# Tuning a nanobody against an Hpt domain

The target is an Hpt domain-containing protein from Alphaproteobacteria. The site is mostly helical and mixes hydrophobic, polar and charged residues. All structures and binding effects here are computed, not measured.

Target: MVAEFSNPHIPTGDAPLFDLNHLQRYTGEDADLQKELLSLMIEQAERCLGLMMIAQERSDWRTAVHTLKGAARGVGAFALGDLCDQAEELPDIAWPGARVKIKYGIAATREAFGDLAG

Starting nanobody: QVQLQESGGGLVQAGGSLRLSCAVSGSIIRILLMGWYRQAPGKQREFVASISIAGIINYRDSVKGRFTISRDNAKNTVYLQMNSLKPEDTAVYYCNAEIIRLTELPEWGSYWGQGTQVTVSS

Predicted complex (target, then binder):
Amino acid sequence: MVAEFSNPHIPTGDAPLFDLNHLQRYTGEDADLQKELLSLMIEQAERCLGLMMIAQERSDWRTAVHTLKGAARGVGAFALGDLCDQAEELPDIAWPGARVKIKYGIAATREAFGDLAG
Amino acid sequence: QVQLQESGGGLVQAGGSLRLSCAVSGSIIRILLMGWYRQAPGKQREFVASISIAGIINYRDSVKGRFTISRDNAKNTVYLQMNSLKPEDTAVYYCNAEIIRLTELPEWGSYWGQGTQVTVSS
């Protein structure tokens, strides 16, 4: 059974949409590097969402979601990472709902990045 | 594929020094963080030191002042200079790197070397 979200337009739970301190573990105050890493994450998220849209086998779904999870957690986008963790092992009947949640999660995460992503 | 290769381990007397190296090879966009962990027999792997792409350095408290981590970006290599070695530093030392790989779908991942033995005799 897939856990319900109270607001499908934003990720739920305690994890932050974006933890700049986590990103700063790599970058310190280097704004150009921060922009590069955040932009790479967003590009990756859009590619993974596209793969989720065409996935037919659980292995394809799992790979796409797992890849997005890693990128999100890598930059400090922990709420999106948690959404991906929740979606990773979902049965195919739950995939349409998960795609919607992750799409909105990506949008909310991009907004949380603000001017840092450029 | 990404590979990490440690070197520089060995047997040394207490109070001595060793310098570990870890070279990263493969198709890499960025190496975000490089570091060292160690594992003594029967114990969990523990953090030793790390250095980020921007030069941010962290040490385990018990090695501060004795160990120095450094990074050569041209060679994709991290070094751990270990001075004033003690018997409790005896462990297998593992290199770790957090990397964005160059693939059709760039991948963020954490990669480990196979380890190098450091033995400090009393």
């Amino acid at each position: 059974m897939v856990a319900e979200f109270s607001n499908p337009h934003i990720p739920t739970g305690d994890a932050p949409l974006f933890d700049l301190n986590h990103l700063q573990r790599y970058t310190g105050e280097d704004a150009d590097l921060q922009k590069e890493l955040l932009s790479l994450m967003i590009e990756q998220a859009e590619r993974c969402l596209g793969l989720m849209m065409i996935a037919q086998e659980r292995s394809d779904w799992r790979t796409a979601v797992h890849t997005l999870k890693g990128a999100a957690r890598g930059v400090g986008a922990f709420a999106l990472g948690d959404l991906c963790d929740q979606a990773e092992e979902l049965p195919d009947i739950a995939w349409p709902g998960a795609r919607v949640k992750i799409k909105y999660g990506i949008a909310a995460t991009r907004e949380a990045f603000g001017d840092l992503a450029g | 594929q990404v590979q990490l290769q440690e070197s520089g381990g060995g047997l040394v007397q207490a109070g001595g020094s060793l310098r570990l190296s870890c070279a990263v090879s493969g198709s890499i966009i960025r190496i975000l963080l490089m570091g060292w962990y160690r594992q003594a027999p029967g114990k969990q792997r523990e953090f030793v030191a790390s250095i980020s792409i921007a030069g941010i350095i962290n040490y385990r408290d018990s090695v501060k002042g004795r160990f120095t981590i450094s990074r050569d970006n041209a060679k994709n290599t991290v070094y751990l200079q270990m001075n004033s070695l003690k018997p409790e530093d005896t462990a297998v030392y593992y290199c770790n790197a957090e990397i964005i790989r160059l693939t059709e779908l760039p991948e963020w991942g954490s990669y480990w070397g196979q380890g190098t033995q450091v033995t400090v005799s009393s």

Numbering runs sequentially along each chain. Substitutions are always in the binder, and each mutant is compared with the template, the best design so far.

## Glycine in place of Ala54, threonine in place of Ile56

Problem: In CDR2, Ala54 touches target Thr27 and hydrogen-bonds backbone to backbone with target Tyr26. Ile56 meets target Gly28. Is this mutant predicted to bind less well than the template?

Solution: Yes, it is predicted to bind far less well, and no reliable pose emerges. Glycine's flexibility may loosen the backbone pairing, though threonine could contribute.

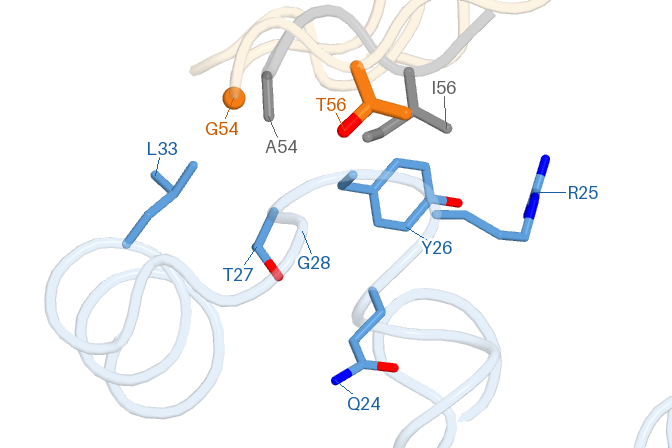
Glycine in place of Ala54 and threonine in place of Ile56 near target Tyr26 and Gly28, with old side chains gray, new ones orange and target residues blue. Each close-up shows one of several predicted models, with close polar atoms joined by dashes; the text follows the consensus of the predictions, so the two can differ.

## Methionine in place of Ile53

Problem: Ile53, in CDR2, rests against target Tyr26. How does this substitution affect computed affinity?

Solution: Predicted affinity increases, and the mutant becomes the template. Methionine keeps that contact and adds target Leu33 and Leu37, probably because its longer, unbranched chain reaches further across the hydrophobic patch.

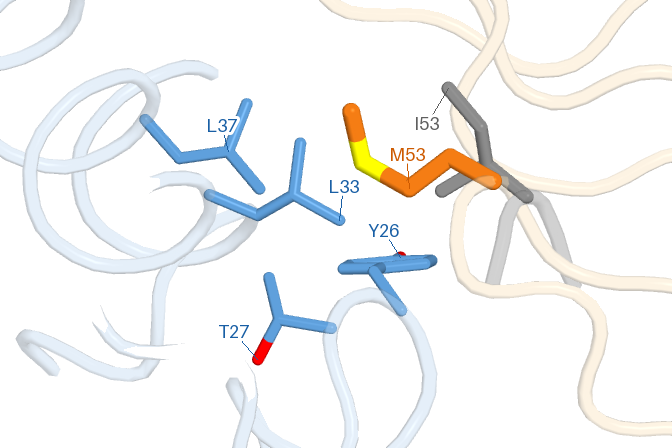
Methionine in place of Ile53, with target Tyr26, Leu33 and Leu37.

## Arginine in place of Pro106, glutamine in place of Glu107

Problem: In CDR3, Pro106's backbone hydrogen-bonds to target Gln44, which Glu107 only grazes. Would you keep this mutant or drop it?

Solution: Keep it as the template; predicted binding improves. Arg106 retains the hydrogen bond and forms a salt bridge with target Glu43, while Gln107 meets target Thr67. Either substitution could be responsible.

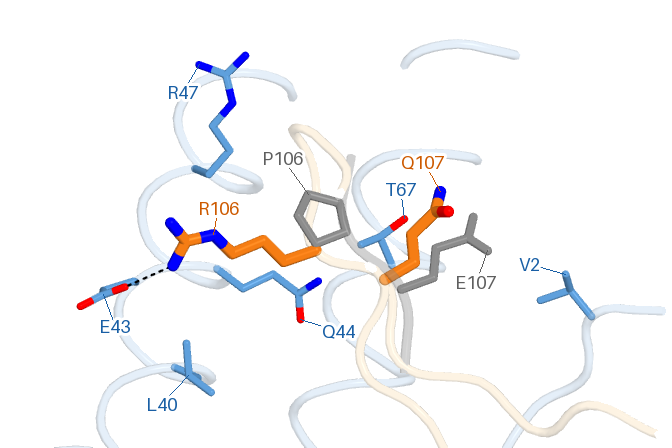
Arginine in place of Pro106 and glutamine in place of Glu107, with target Glu43, Gln44 and Thr67.

## Tyrosine in place of Leu32, glutamine in place of Arg101

Problem: Leu32, in CDR1, lies against target Tyr26 and Leu37. Arg101, in CDR3, has no lasting contact. Are these substitutions expected to make a better binder?

Solution: No, a far worse one is predicted. Tyr32 keeps target Tyr26 but loses Leu37, and Gln101 stays unengaged. The rigid ring may fit this patch poorly.

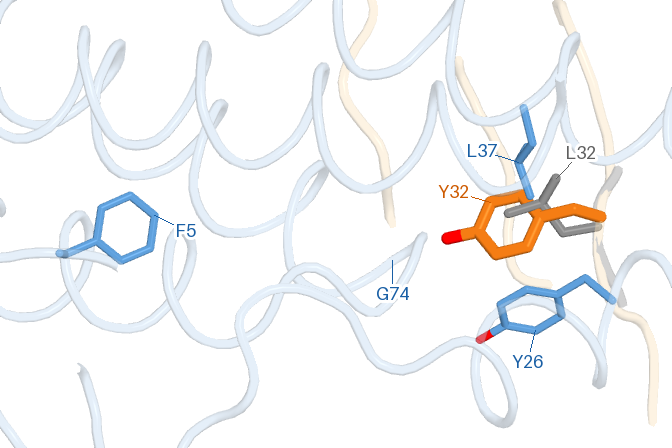
Tyrosine in place of Leu32, with target Tyr26 and Leu37.

## Threonine in place of Arg30, asparagine in place of Arg106

Problem: Arg30, in CDR1, forms a salt bridge with target Glu36, as Arg106 does with target Glu43. What's the verdict?

Solution: Unfavorable, with much weaker predicted binding. The bridges vanish and the binder shifts, although Asn106 keeps the backbone bond. Lost charge pairing is a plausible cause, but the arginines need not matter equally.

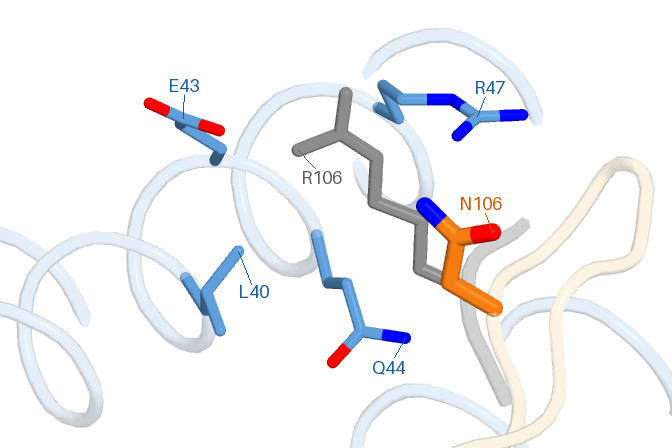
Asparagine in place of Arg106, with target Glu43 and Gln44.

## Valine in place of Ile100, proline in place of Gln107

Problem: In CDR3, Ile100 brushes target Leu37 and Leu40, and Gln107 contacts target Thr67. Does this mutant improve on the template?

Solution: No, modelled binding declines. Val100 remains marginal, while Pro107 meets target Val2 and His66. Despite new contacts elsewhere, the loop loses its bonds to target Glu43 and Gln44, suggesting that proline reshapes it.

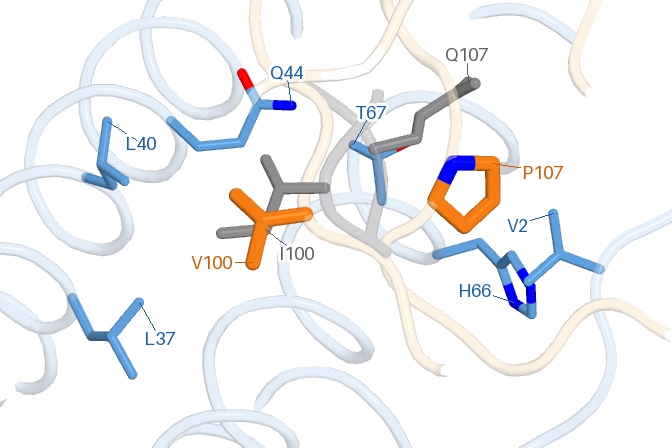
Valine in place of Ile100 and proline in place of Gln107, with target Val2, Leu40 and His66.

## Threonine in place of both Leu105 and Gln107

Problem: Leu105 touches target Leu51 and bonds through its backbone to target Gln44. Gln107 meets target Thr67. Is this mutant expected to bind less well than the template?

Solution: Yes, predicted binding is far weaker, with no dependable pose. Short, branched threonines may fail to reach these helical surfaces.

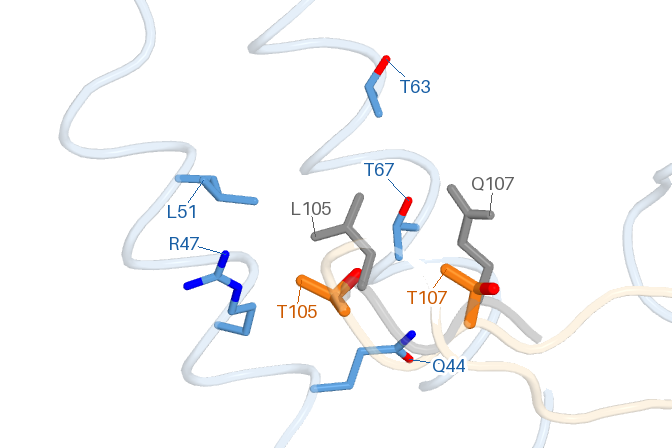
Threonine in place of Leu105 and Gln107, laid onto the template's pose beside target Leu51 and Thr67.

## Tryptophan in place of Met53, serine in place of Glu104

Problem: Met53 covers target Tyr26, Leu33 and Leu37, while CDR3's Glu104 forms a salt bridge with target Arg47. What happens to predicted affinity?

Solution: Computed affinity falls sharply, and the binder's placement becomes uncertain. An oversized ring, the missing charge or both could explain this.

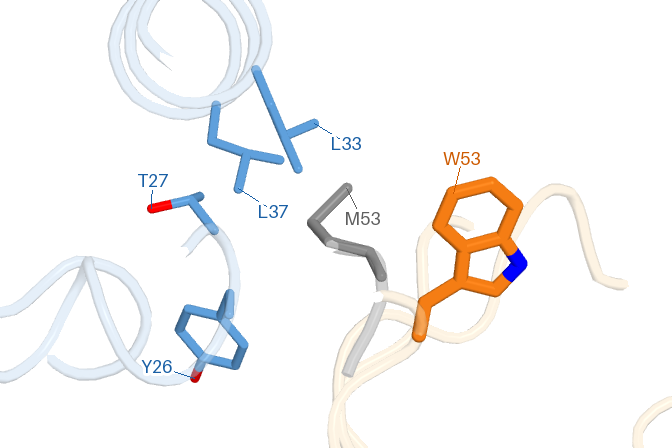
Tryptophan in place of Met53, with target Tyr26, Leu33 and Leu37.

## Glutamine in place of Ile56

Problem: Ile56 now only skims target Gln24, Arg25, Thr27 and Gly28. Would you keep this substitution?

Solution: Either way; predicted binding is about the same, and the template stays. Glutamine hydrogen-bonds to the backbone of target Gln24 and Gly28, perhaps merely replacing bonds to water.

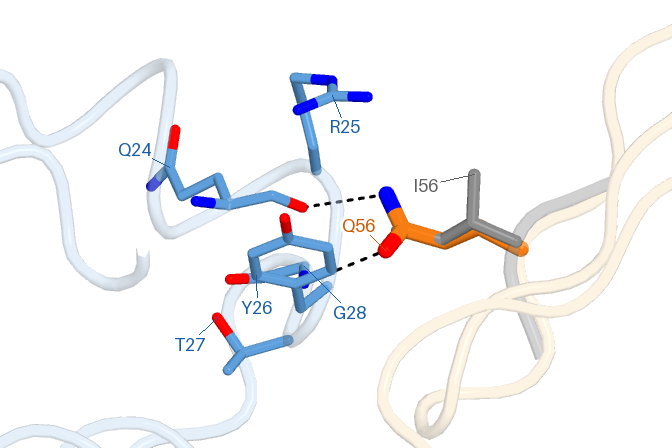
Glutamine in place of Ile56, with target Gln24 and Gly28.

## Glutamate in place of Leu32, tyrosine in place of Trp108

Problem: Leu32 touches target Tyr26 and Leu37. CDR3's Trp108 lies on target Met41, Ala71, Gly74 and Val75 and hydrogen-bonds to target Gln44. Is this mutant expected to be a better binder?

Solution: No, it is predicted to be much worse, without a convincing pose. Glutamate brings charge to a hydrophobic patch, and tyrosine offers a smaller ring; either may hurt.

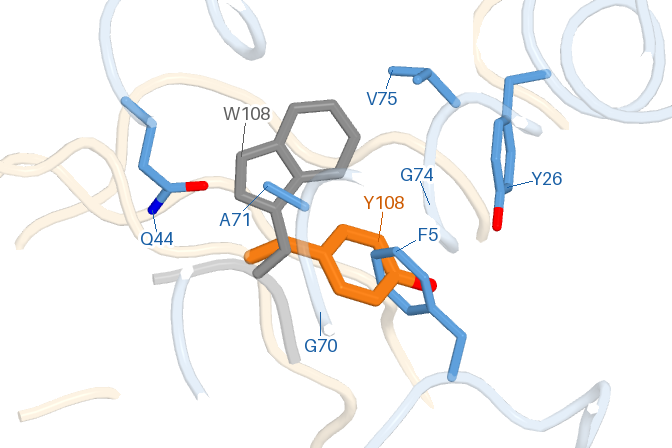
Tyrosine in place of Trp108, laid onto the template's pose beside target Ala71, Gly74 and Val75.

## Isoleucine in place of Ser52, tryptophan in place of Tyr111

Problem: Ser52, in CDR2, nestles against target Tyr26 and hydrogen-bonds to its backbone. CDR3's Tyr111 has no stable contact. What's the verdict?

Solution: Strongly unfavorable for predicted binding, with no trustworthy pose. Isoleucine lacks serine's hydroxyl and may crowd the target, though its effect is not isolated.

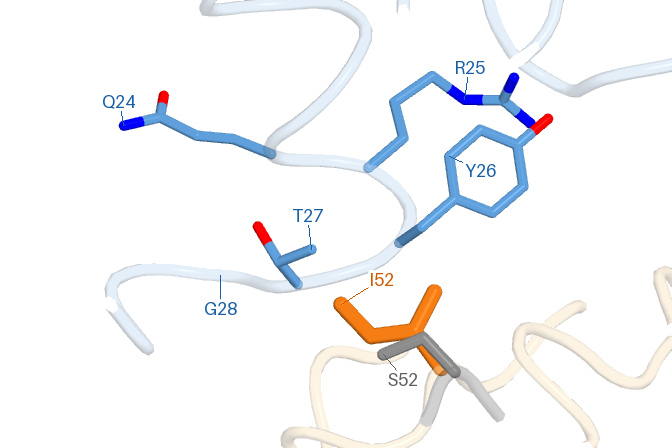
Isoleucine in place of Ser52, with target Arg25 and Tyr26.

## Methionine in place of Leu32, valine in place of Arg106

Problem: Leu32 contacts target Tyr26 and Leu37, while Arg106 bonds to target Glu43 and Gln44. Does modelled binding improve over the template?

Solution: Yes, predicted binding improves, making this the template. Met32 keeps leucine's partners. Val106 gives up the salt bridge but keeps the backbone bond and rests against target Gln44. Closer packing at either position may explain the gain.

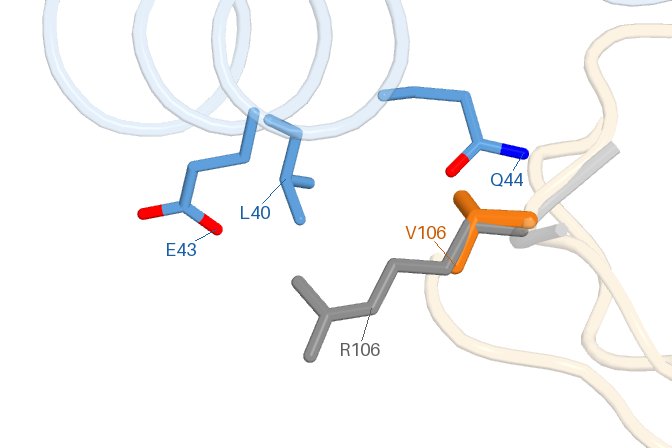
Valine in place of Arg106, with target Glu43 and Gln44.

## Arginine in place of Ser52, valine in place of Ser110

Problem: Ser52 bonds to target Tyr26's backbone, while CDR3's Ser110 has no regular partner. Is this mutant expected to bind less well than the template?

Solution: Yes, computed binding is much weaker, and no clear pose emerges. Like isoleucine, arginine may be too large here, though valine could share the blame.

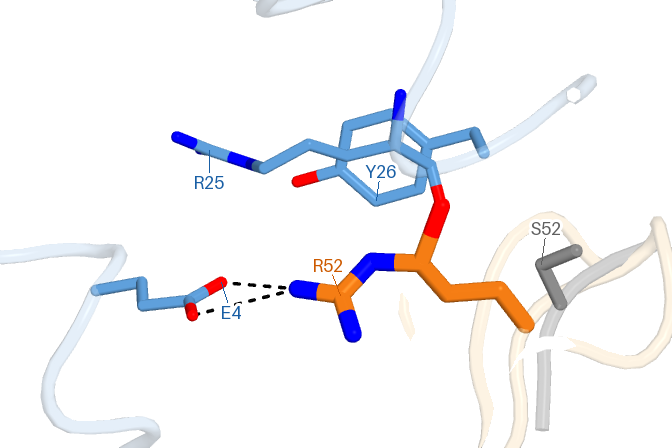
Arginine in place of Ser52, with target Glu4, Arg25 and Tyr26.

## Asparagine in place of Leu105, glutamate in place of Ser110

Problem: Leu105 now sits among target Arg47, Leu51 and Thr67, and binder Ser110 is unengaged. How does modelled affinity respond?

Solution: Predicted affinity drops steeply. Asn105 only grazes the target, and Glu110 finds no lasting partner. Losing leucine's hydrophobic packing is the likelier cause.

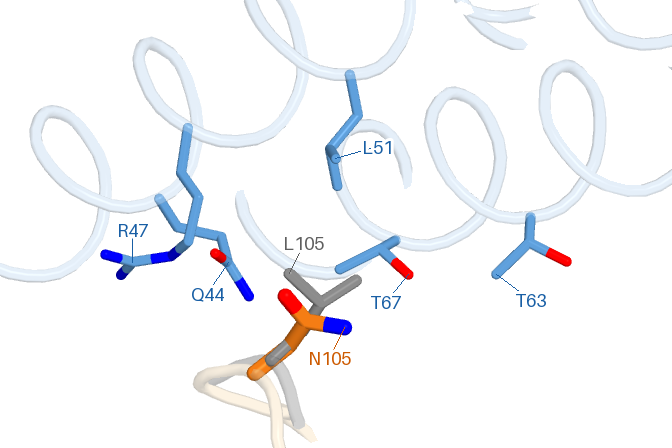
Asparagine in place of Leu105, with target Arg47, Leu51 and Thr67.

## Valine in place of Met32, arginine in place of Gly109

Problem: Met32 spans target Tyr26 and Leu37, while CDR3's Gly109 makes no persistent contact. Keep this mutant or drop it?

Solution: Drop it; modelled binding suffers greatly. Val32 loses target Leu37, Arg109 gains no stable partner, and binder Trp108 loses target Leu40, Met41 and Ala71. Valine may be too short, and replacing glycine may displace the neighboring tryptophan.

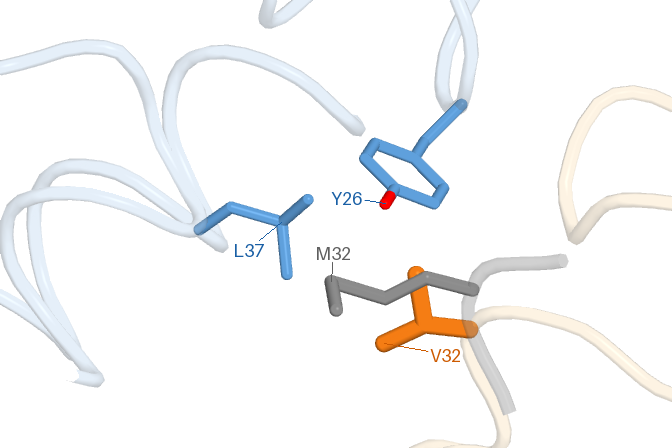
Valine in place of Met32, with target Tyr26 and Leu37.

## Leucine in place of Trp108

Problem: Trp108 covers target Leu40, Met41, Gly70, Ala71, Gly74 and Val75. Is leucine expected to make a better binder?

Solution: No, a far worse one is predicted, with no settled pose. The target's small glycines and alanine probably leave a hollow that tryptophan fills and leucine cannot.

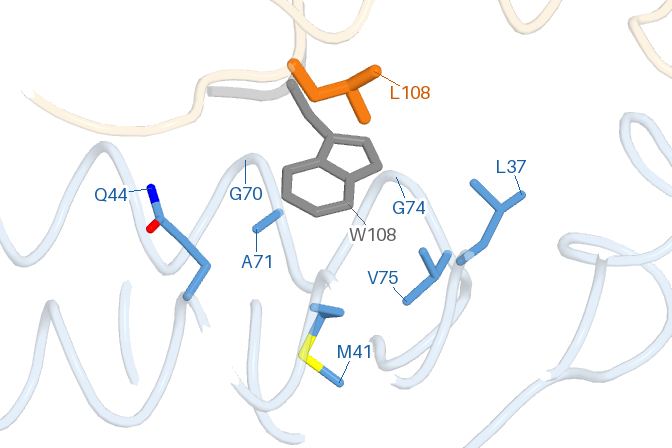
Leucine in place of Trp108, with target Met41, Ala71 and Gly74.

## What does this target want?

The best design carries methionine in place of both Leu32 and Ile53, valine in place of Pro106 and glutamine in place of Glu107. It is predicted to bind far better than the starting nanobody.

Final nanobody: QVQLQESGGGLVQAGGSLRLSCAVSGSIIRIMLMGWYRQAPGKQREFVASISMAGIINYRDSVKGRFTISRDNAKNTVYLQMNSLKPEDTAVYYCNAEIIRLTELVQWGSYWGQGTQVTVSS

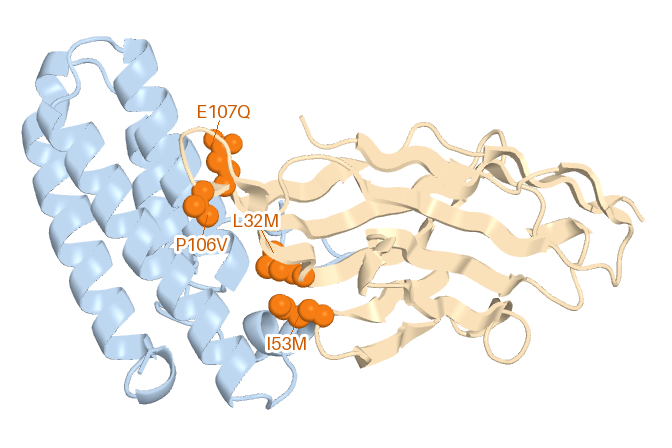
The final complex, with the target pale blue, the binder pale orange and substituted side chains as orange spheres.

The predictions favor flexible hydrophobic side chains at binder positions 32 and 53, against target Tyr26 and Leu37, with small Ser52 and Ala54 bonding to the target backbone. In CDR3 they favor Trp108's broad ring and a hydrophobic Leu105. The best design also pairs Arg30 with target Glu36 and Gln107 with target Thr67. Binder position 106 needs no charge, and extra hydrogen bonds at 56 bring no predicted gain.

The predictions discourage bulk at binder position 52, glycine at 54, short polar residues at 105, proline at 107, anything smaller at 108, and aromatic, charged or short side chains at 32. Only positions 53, 56 and 108 are tested alone, so the other lessons are less certain.